# Designing a minibinder against a Corynebacterium ABC transporter

A tryptophan on one of the target's helices is the landmark of this site, offering a broad aromatic face and a ring NH that can donate a hydrogen bond. The target is an ABC transporter from Corynebacterium, possibly just one domain of it. All structures and binding outcomes here are predictions, with no measured affinities behind them.

Target sequence: MIDVHRISKSYGSKSVVRGMSVRLRDGEVTCLLGPNGAGKSTLLSAMAGLIPVDSGRILVDGASLRASRNPLRAVSSVLDRDAVHPARTARAHLRWVARCCGMPLSRADALLSLVGLQDVAGKRAESFSLGMRQRLAVAAALMPDAQNLLLDEPINGLDVDGIMWMRELFSHLASMGRCVVVSSHLLSEVEKVADRVLIIGGGKVLADGGVEELNSEYGDLEKAYVALTRSAVRYGKVASSCS

Starting binder, 76 residues: MIDEIFDELDDIVEENMKKGAESYEELYRNIEREFNRFLKKFKEKHPEFADIAEDIVAWFLSFIKKKRRIFFGDDN

Structure prediction before any mutation:
């Protein structure tokens, strides 16, 4: 479970996160919905411990990550920093990740099977499609068996089979009691996977509720998104998130 | 040659994990130090493959530095 208490983050004069407070719950898939530049990636990076915040605090399972005796078991993420070396085989990469996490090397083969890469485990990552690389990144993020899993745009660019597989994975992890947090700008995919939706715009949380609750209040999630983001558009350029 | 570089970096990690350290911070610092030592020796012995070795070691160091940052914060 992740508790975010009034965090703010600026880059120079640009205020990206503006007093944001949220709770990300165990046993749920929570989707961060909003345009690019709304603060989603900054929020994810702060919760993962990859960037400092300017004010406020973040508690992971009731404590700061710096106070955790085992931060690897607290939070794991699929962000833009987990790329595999192109000359590395998938198996060698996951065995490397296992070594770094103090996990048995046999866990690398188990995770390859879990993500459906067992038949290409000996192939170099340079031969992988985007979907195969994404599955490998997810396998690496699952290695430490963390309570909280954070994924930034994990379904972007996947084919239908990849999207369905990813949704089933998120639901499974949540059913096991994990806290699963997924960013997306794809409204239709959020409706299919989310237990809870955070609509984010202008560095703020504009809505926080279940999909059915938001549908009841606004008619559907698209109407909620449009209604709430019209008054919160910080930059006229956020429309590129719909492409 | 690439596989030999990978094998050496994997062995460095394996040996450090077996030996352990008093803390995770010390463990990762030991690994980073040994990666840099390997790179220096390799470049002296195989100058024709220096660029490849630098690229591979940079990938390994990036992963270790990310893990260290999560545990111990930014170096500031």
């Amino acid at each position: 479970m992740i508790d975010v208490h009034r965090i703010s983050k600026s880059y120079g004069s640009k205020s990206v996160v503006r007093g944001m407070s949220v709770r990300l719950r165990d046993g749920e898939v929570t989707c961060l919905l909003g345009p690019n530049g709304a603060g989603k990636s900054t929020l994810l990076s702060a919760m993962a411990g990859l960037i400092p915040v300017d004010s406020g605090r973040i508690l992971v399972d009731g404590a700061s990550l710096r106070a955790s005796r085992n931060p690897l078991r607290a939070v794991s993420s699929v962000l833009d920093r987990d790329a595999v070396h192109p000359a590395r085989t998938a198996r060698a990469h996951l065995r490397w990740v296992a070594r770094c996490c103090g996990m048995p090397l046999s866990r690398a083969d188990a995770l390859l099977s879990l993500v459906g890469l067992q038949d290409v485990a000996g192939k170099r990552a340079e031969s992988f499609s985007l979907g195969m690389r994404q599955r490998l990144a997810v396998a690496a993020a699952l290695m430490p068996d963390a309570q909280n899993l954070l994924l930034d745009e994990p379904i972007n660019g996947l084919d239908v089979d990849g999207i369905m597989w990813m949704r089933e994975l998120f639901s499974h992890l949540a059913s096991m009691g994990r806290c699963v947090v997924v960013s997306s700008h794809l409204l239709s995919e959020v409706e299919k996977v989310a237990d809870r939706v955070l609509i984010i715009g202008g560095g703020k949380v504009l809505a926080d509720g279940g999909v059915e609750e938001l549908n009841s209040e606004y008619g559907d999630l698209e109407k909620a998104y449009v209604a709430l983001t019209r008054s919160a558009v910080r930059y006229g350029k956020v429309a590129s998130s719909c492409s | 040659m690439i596989d030999e570089i990978f094998d050496e970096l994997d062995d460095i990690v394996e040996e450090n994990m077996k030996k352990g350290a008093e803390s995770y911070e010390e463990l990762y610092r030991n690994i980073e130090r040994e990666f840099n030592r390997f790179l220096k020796k390799f470049k002296e012995k195989h100058p024709e493959f220096a660029d490849i070795a630098e690229d591979i070691v940079a990938w390994f160091l990036s992963f270790i530095k990310k893990k260290r940052r999560i545990f111990f914060g930014d170096d500031n």

That tryptophan, W96, shares its helix with H93, R99 and C100, and a nearby target loop carries H85, A87 and R88. The binder approaches mainly with helices 1 and 3 and its C-terminal loop. Each trial makes substitutions in the parent, the best design so far, and is compared with it.

## Trial 1: F6Y

F6Y, in helix 1, is predicted to bind far worse. The parent's phenylalanine rests against target H85, A87 and R88. Tyrosine adds only a hydroxyl, which may be hard to accommodate there, but the variant has no reliable modelled placement from which to read a cause.

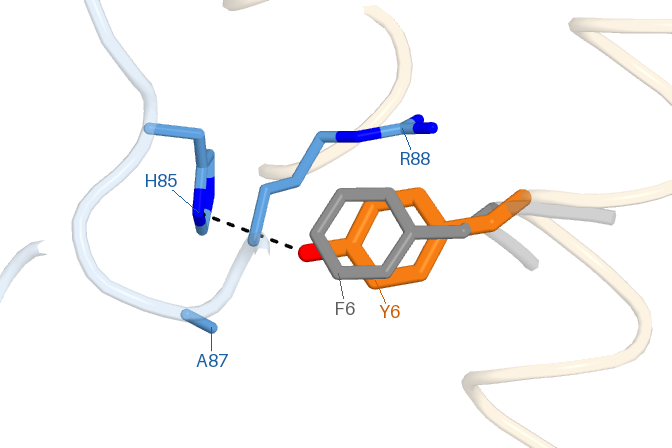
F6Y beside target H85, A87 and R88, with the old side chain gray, the new one orange and target residues blue. The close-ups each come from a single predicted structure, whose polar contacts are dashed; some don't hold up in repeat predictions, and the text doesn't count them.

## Trial 2: M17F

With M17F in helix 1, predicted binding is essentially unchanged. The ring keeps methionine's contacts with target R99 and C100 and also reaches G102, while binder K66 loses its salt bridge to target D82. Either hydrophobic side chain seems acceptable, and the parent stays.

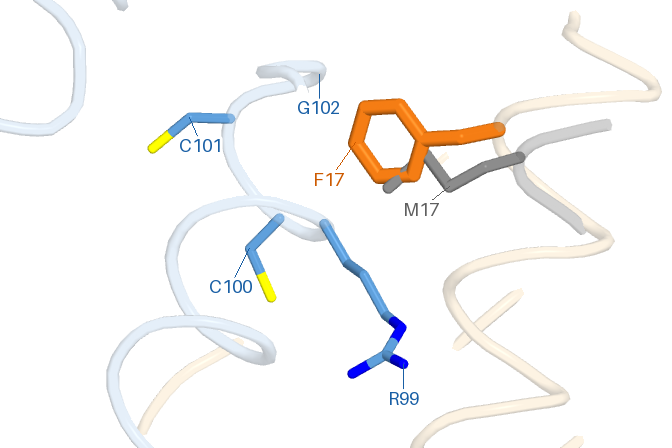
M17F with target R99, C100, C101 and G102.

## Trial 3: E14L

E14L, also in helix 1, makes the modelled interaction stronger. Glutamate forms a salt bridge with target R99, whereas leucine packs against R99 and C100. The binder shifts: its D11 now pairs with R99 and its D10 hydrogen-bonds to target W96, although its Y28 loses a hydrogen bond to the C100 backbone. Leucine plausibly adds nonpolar contact while a neighbour takes over the charge pairing. This design becomes the parent.

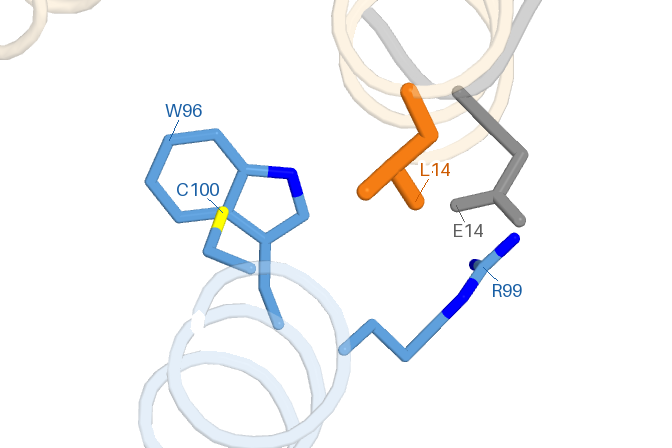
E14L near target W96, R99 and C100, with the old binder superimposed on the new pose.

## Trial 4: F60Y/D75H

The predicted effect of F60Y/D75H is negative. In helix 3, tyrosine keeps phenylalanine's packing on target W96 and adds a hydrogen bond to it, but binder V13 and W59 lose their contacts with that ring. Loop position 75 makes no lasting contact either way. The hydroxyl may disturb the cluster around W96, though neither substitution is tested alone.

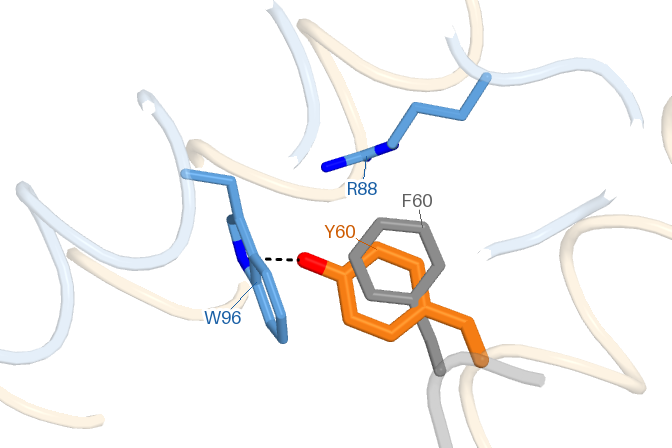
F60Y with target R88 and W96.

## Trial 5: I2M

I2M, at the start of helix 1, is predicted to be harmful. Isoleucine only grazes target A87 and R124, while methionine settles against A87. Binder D10 loses its hydrogen bond to target W96, but these small changes do not clearly explain the outcome.

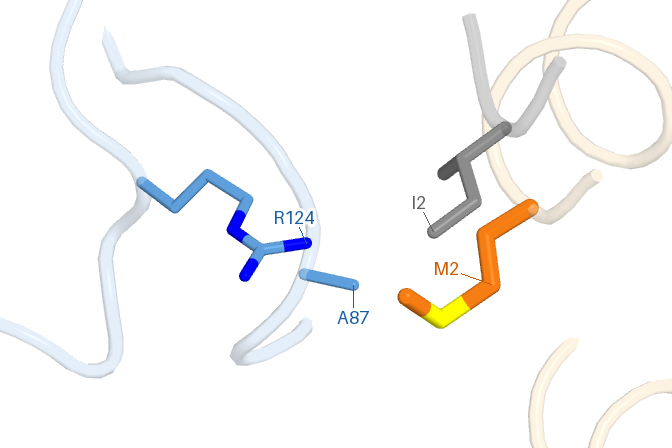
I2M with target A87 and R124.

## Trial 6: F63D

F63D, in helix 3, is predicted to be harmless, with no gain either. Phenylalanine lies against target W96, and aspartate makes no sustained contact. The binder repositions, bringing its I70 onto target L50 while losing several other contacts. That rearrangement may compensate for the missing ring. The parent is retained.

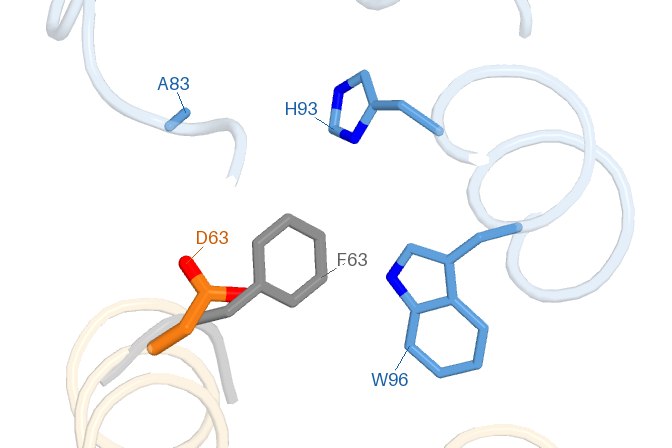
F63D with target A83, H93 and W96.

## Trial 7: F6Y/D74N

The modelled interaction gets much weaker with F6Y/D74N. Tyrosine hydrogen-bonds to target H85 and keeps phenylalanine's packing on H85 and R88, but loses A87. Binder W59 also leaves target W96. Loop position 74 only brushes the target before and after. Given trial 1, tyrosine is the likelier culprit.

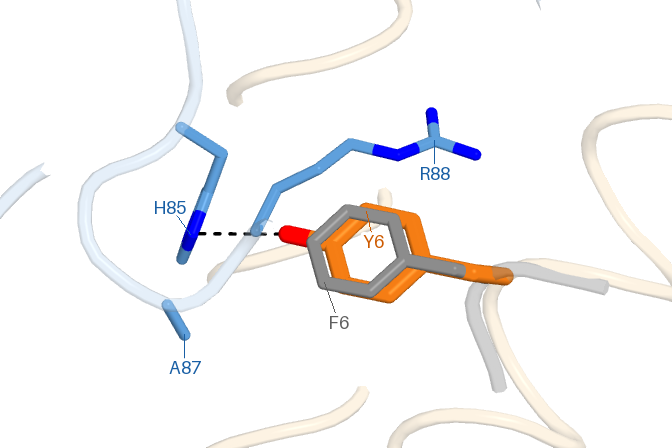
F6Y with target H85, A87 and R88.

## Trial 8: L14W/F60D

L14W/F60D is predicted to bind worse. The bulky tryptophan keeps leucine's contact with target R99 but not with C100. Aspartate 60 still touches target W96 and gains a salt bridge with R88, while the binder shifts and its D10 loses W96. A new ion pair may not repay poorer hydrophobic packing, but the two effects cannot be separated.

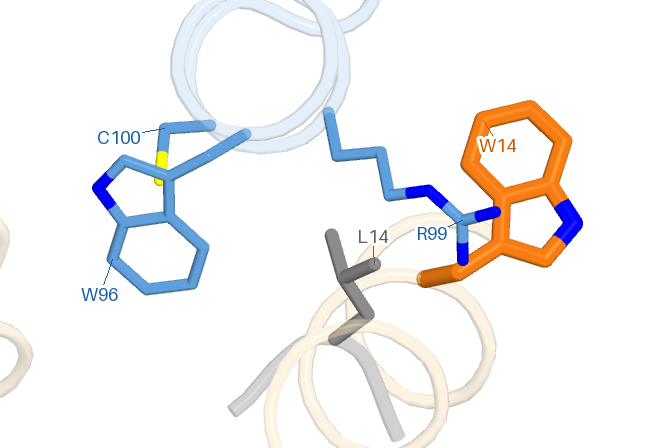
L14W with target W96, R99 and C100.

## Trial 9: D10V

D10V, in helix 1, has a strongly negative predicted effect. Aspartate forms a salt bridge with target R88 and a hydrogen bond with W96. Valine can do neither and simply packs on W96 and R99. In the shifted pose, binder D3 and D7 pair with R88 and R99, but binder F6, V13 and L14 each lose a contact. The aspartate probably helps hold helix 1 in register.

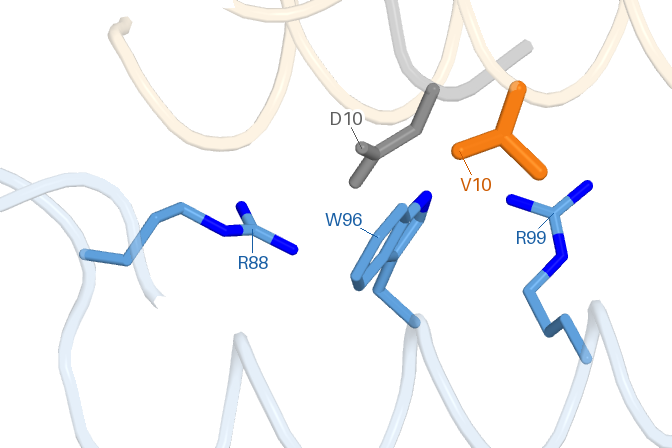
D10V with target R88, W96 and R99.

## Trial 10: D10Y

D10Y is predicted to bind far worse. Tyrosine lies against target W96, R99 and C100 but gives up both polar interactions. The binder moves, and its F6, V13 and L14 lose the same contacts as with valine. Since a small and a large replacement fare alike, the missing carboxylate is the likely cause.

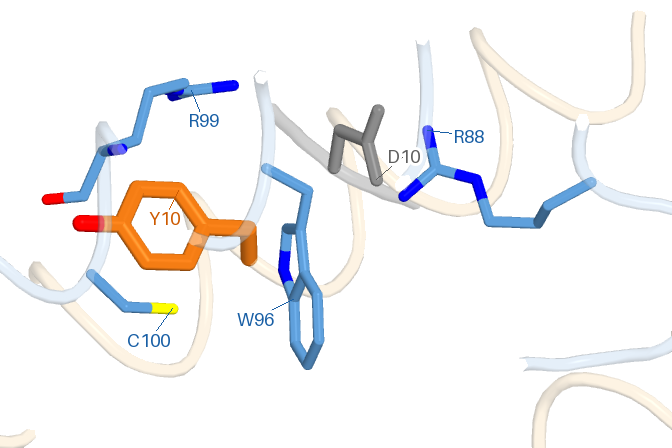
D10Y with target R88, W96, R99 and C100.

## Trial 11: K67H

K67H, in the loop just after helix 3, is predicted to be helpful. Lysine has no persistent target contact in the parent, and histidine only skims target S77, so the contacts leave the gain unexplained. Binder D10 even loses its hydrogen bond to target W96, suggesting that this bond is dispensable. H67 is carried forward.

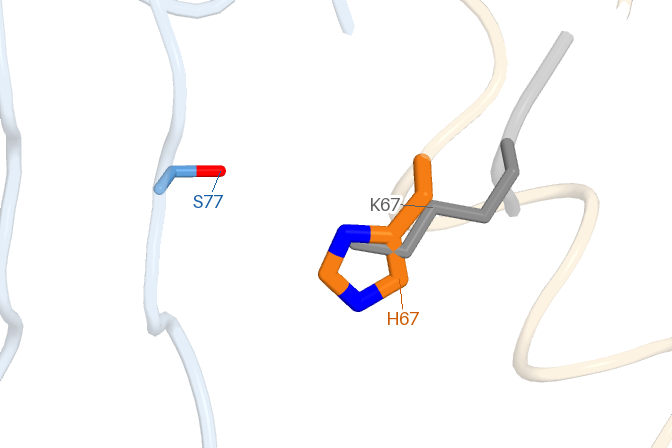
K67H with target S77.

## Trial 12: R69Y/G73N

The loop pair R69Y/G73N is predicted to bind better. The binder's arginine hydrogen-bonds to the backbone of target A48 and V75, whereas tyrosine packs on target L65 and P71. Glycine hardly reaches P71, but asparagine packs on it and hydrogen-bonds to the backbone of the target's own R69. Binder D10 regains its bond to target W96. The loop plausibly fits this partly nonpolar patch better, though the credit cannot be divided. Both substitutions enter the parent.

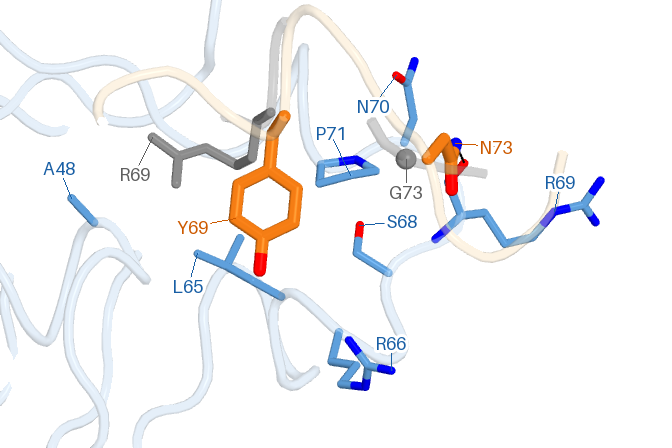
R69Y/G73N with target residues including A48, L65, R69 and P71.

## Trial 13: K66M

K66M, at the end of helix 3, leaves the modelled interaction about as strong. Lysine's salt bridge with target D80 gives way to methionine packing on target L50 and L79. With acidic and nonpolar partners both in reach, the exchange appears even. The parent keeps lysine.

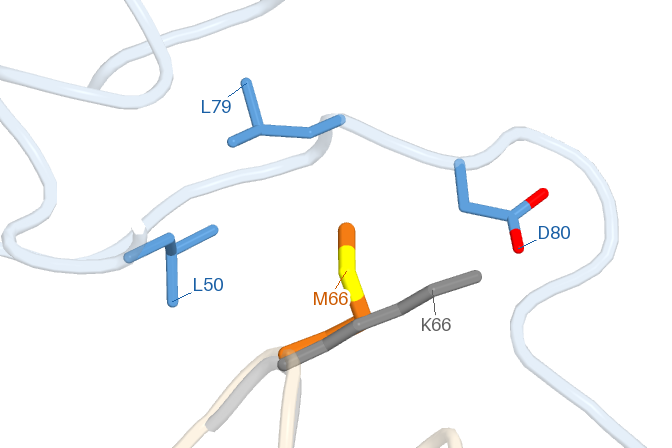
K66M with target L50, L79 and D80.

## Trial 14: D7E

For D7E, in helix 1, the predicted effect is neutral. Neither acid holds a contact with the target, so an extra methylene has little to act on. Binder D10 again loses its hydrogen bond to target W96 without evident cost. The parent stays.

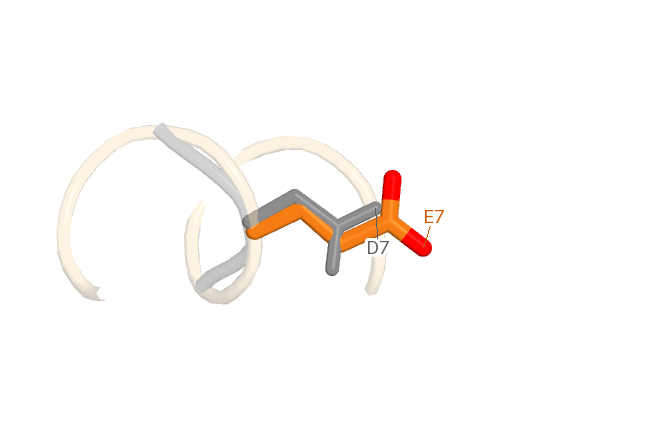
D7E, with no target residue close enough to be drawn.

## Trial 15: F60L/D74I

F60L/D74I weakens the modelled interaction. Leucine still touches target W96, but binder W59 loses both its packing on W96 and its hydrogen bond to the target A83 backbone. Position 74 remains marginal, brushing target S68 instead of R66. Phenylalanine may help seat the neighbouring W59, although position 60 is never changed alone.

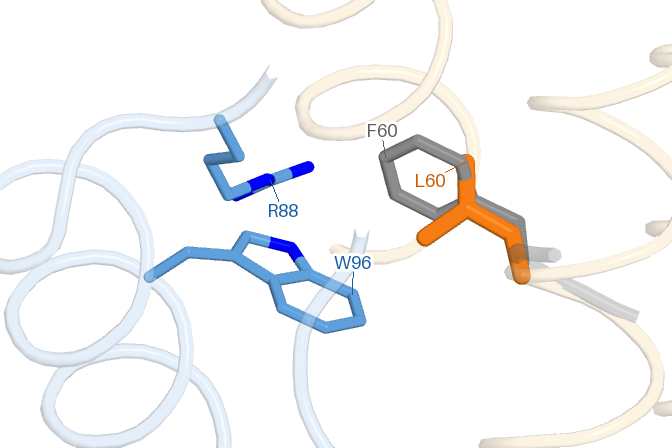
F60L with target R88 and W96.

## Trial 16: F63Q

F63Q is predicted to be harmful. In this parent, phenylalanine packs on target H93 and W96, while glutamine scarcely reaches A83. Binder W59 loses target H93, and binder I70 loses target C100. Because aspartate was tolerated in an earlier parent, the ring's value may depend on the surrounding pose.

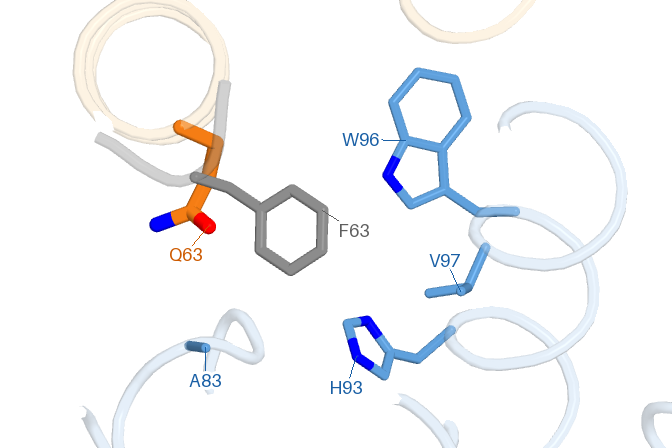
F63Q with target A83, H93, W96 and V97.

## The resulting design

The best design is that of trial 12, carrying E14L/K67H/R69Y/G73N. It is predicted to bind far better than the start, and its interface is modelled with confidence.

Final sequence: MIDEIFDELDDIVLENMKKGAESYEELYRNIEREFNRFLKKFKEKHPEFADIAEDIVAWFLSFIKKHRYIFFNDDN

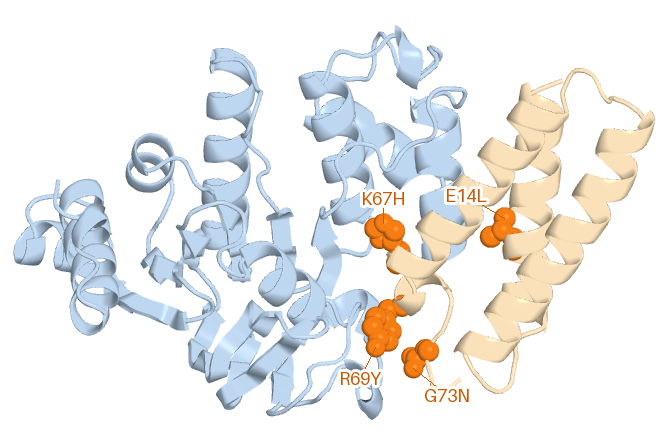
The final complex, with the target pale blue, the binder pale orange and side chains that differ from the start as orange spheres.

## What this target wants

The predictions favor a hydrophobic shell around target W96, supplied by binder V13, L14, W59, F60, F63 and F71. Leucine is preferred to glutamate at position 14, where it also reaches target R99 and C100. Phenylalanine is the safest choice at 60 and 63, though the evidence at 60 comes from paired substitutions and that at 63 is mixed.

Two helix 1 positions appear especially demanding: phenylalanine at 6, against the target's H85 loop, and aspartate at 10, paired with target R88. In the binder's C-terminal loop, the predictions favor histidine at 67 and the Y69/N73 pair around target P71. Positions 7, 17 and 66 tolerate the alternatives tried.

The changes to avoid are tyrosine at 6, loss of the carboxylate at 10, methionine at 2 and, more tentatively, anything that draws binder W59 off target W96. An added hydrogen bond or salt bridge does not ensure better predicted binding when nearby packing is lost.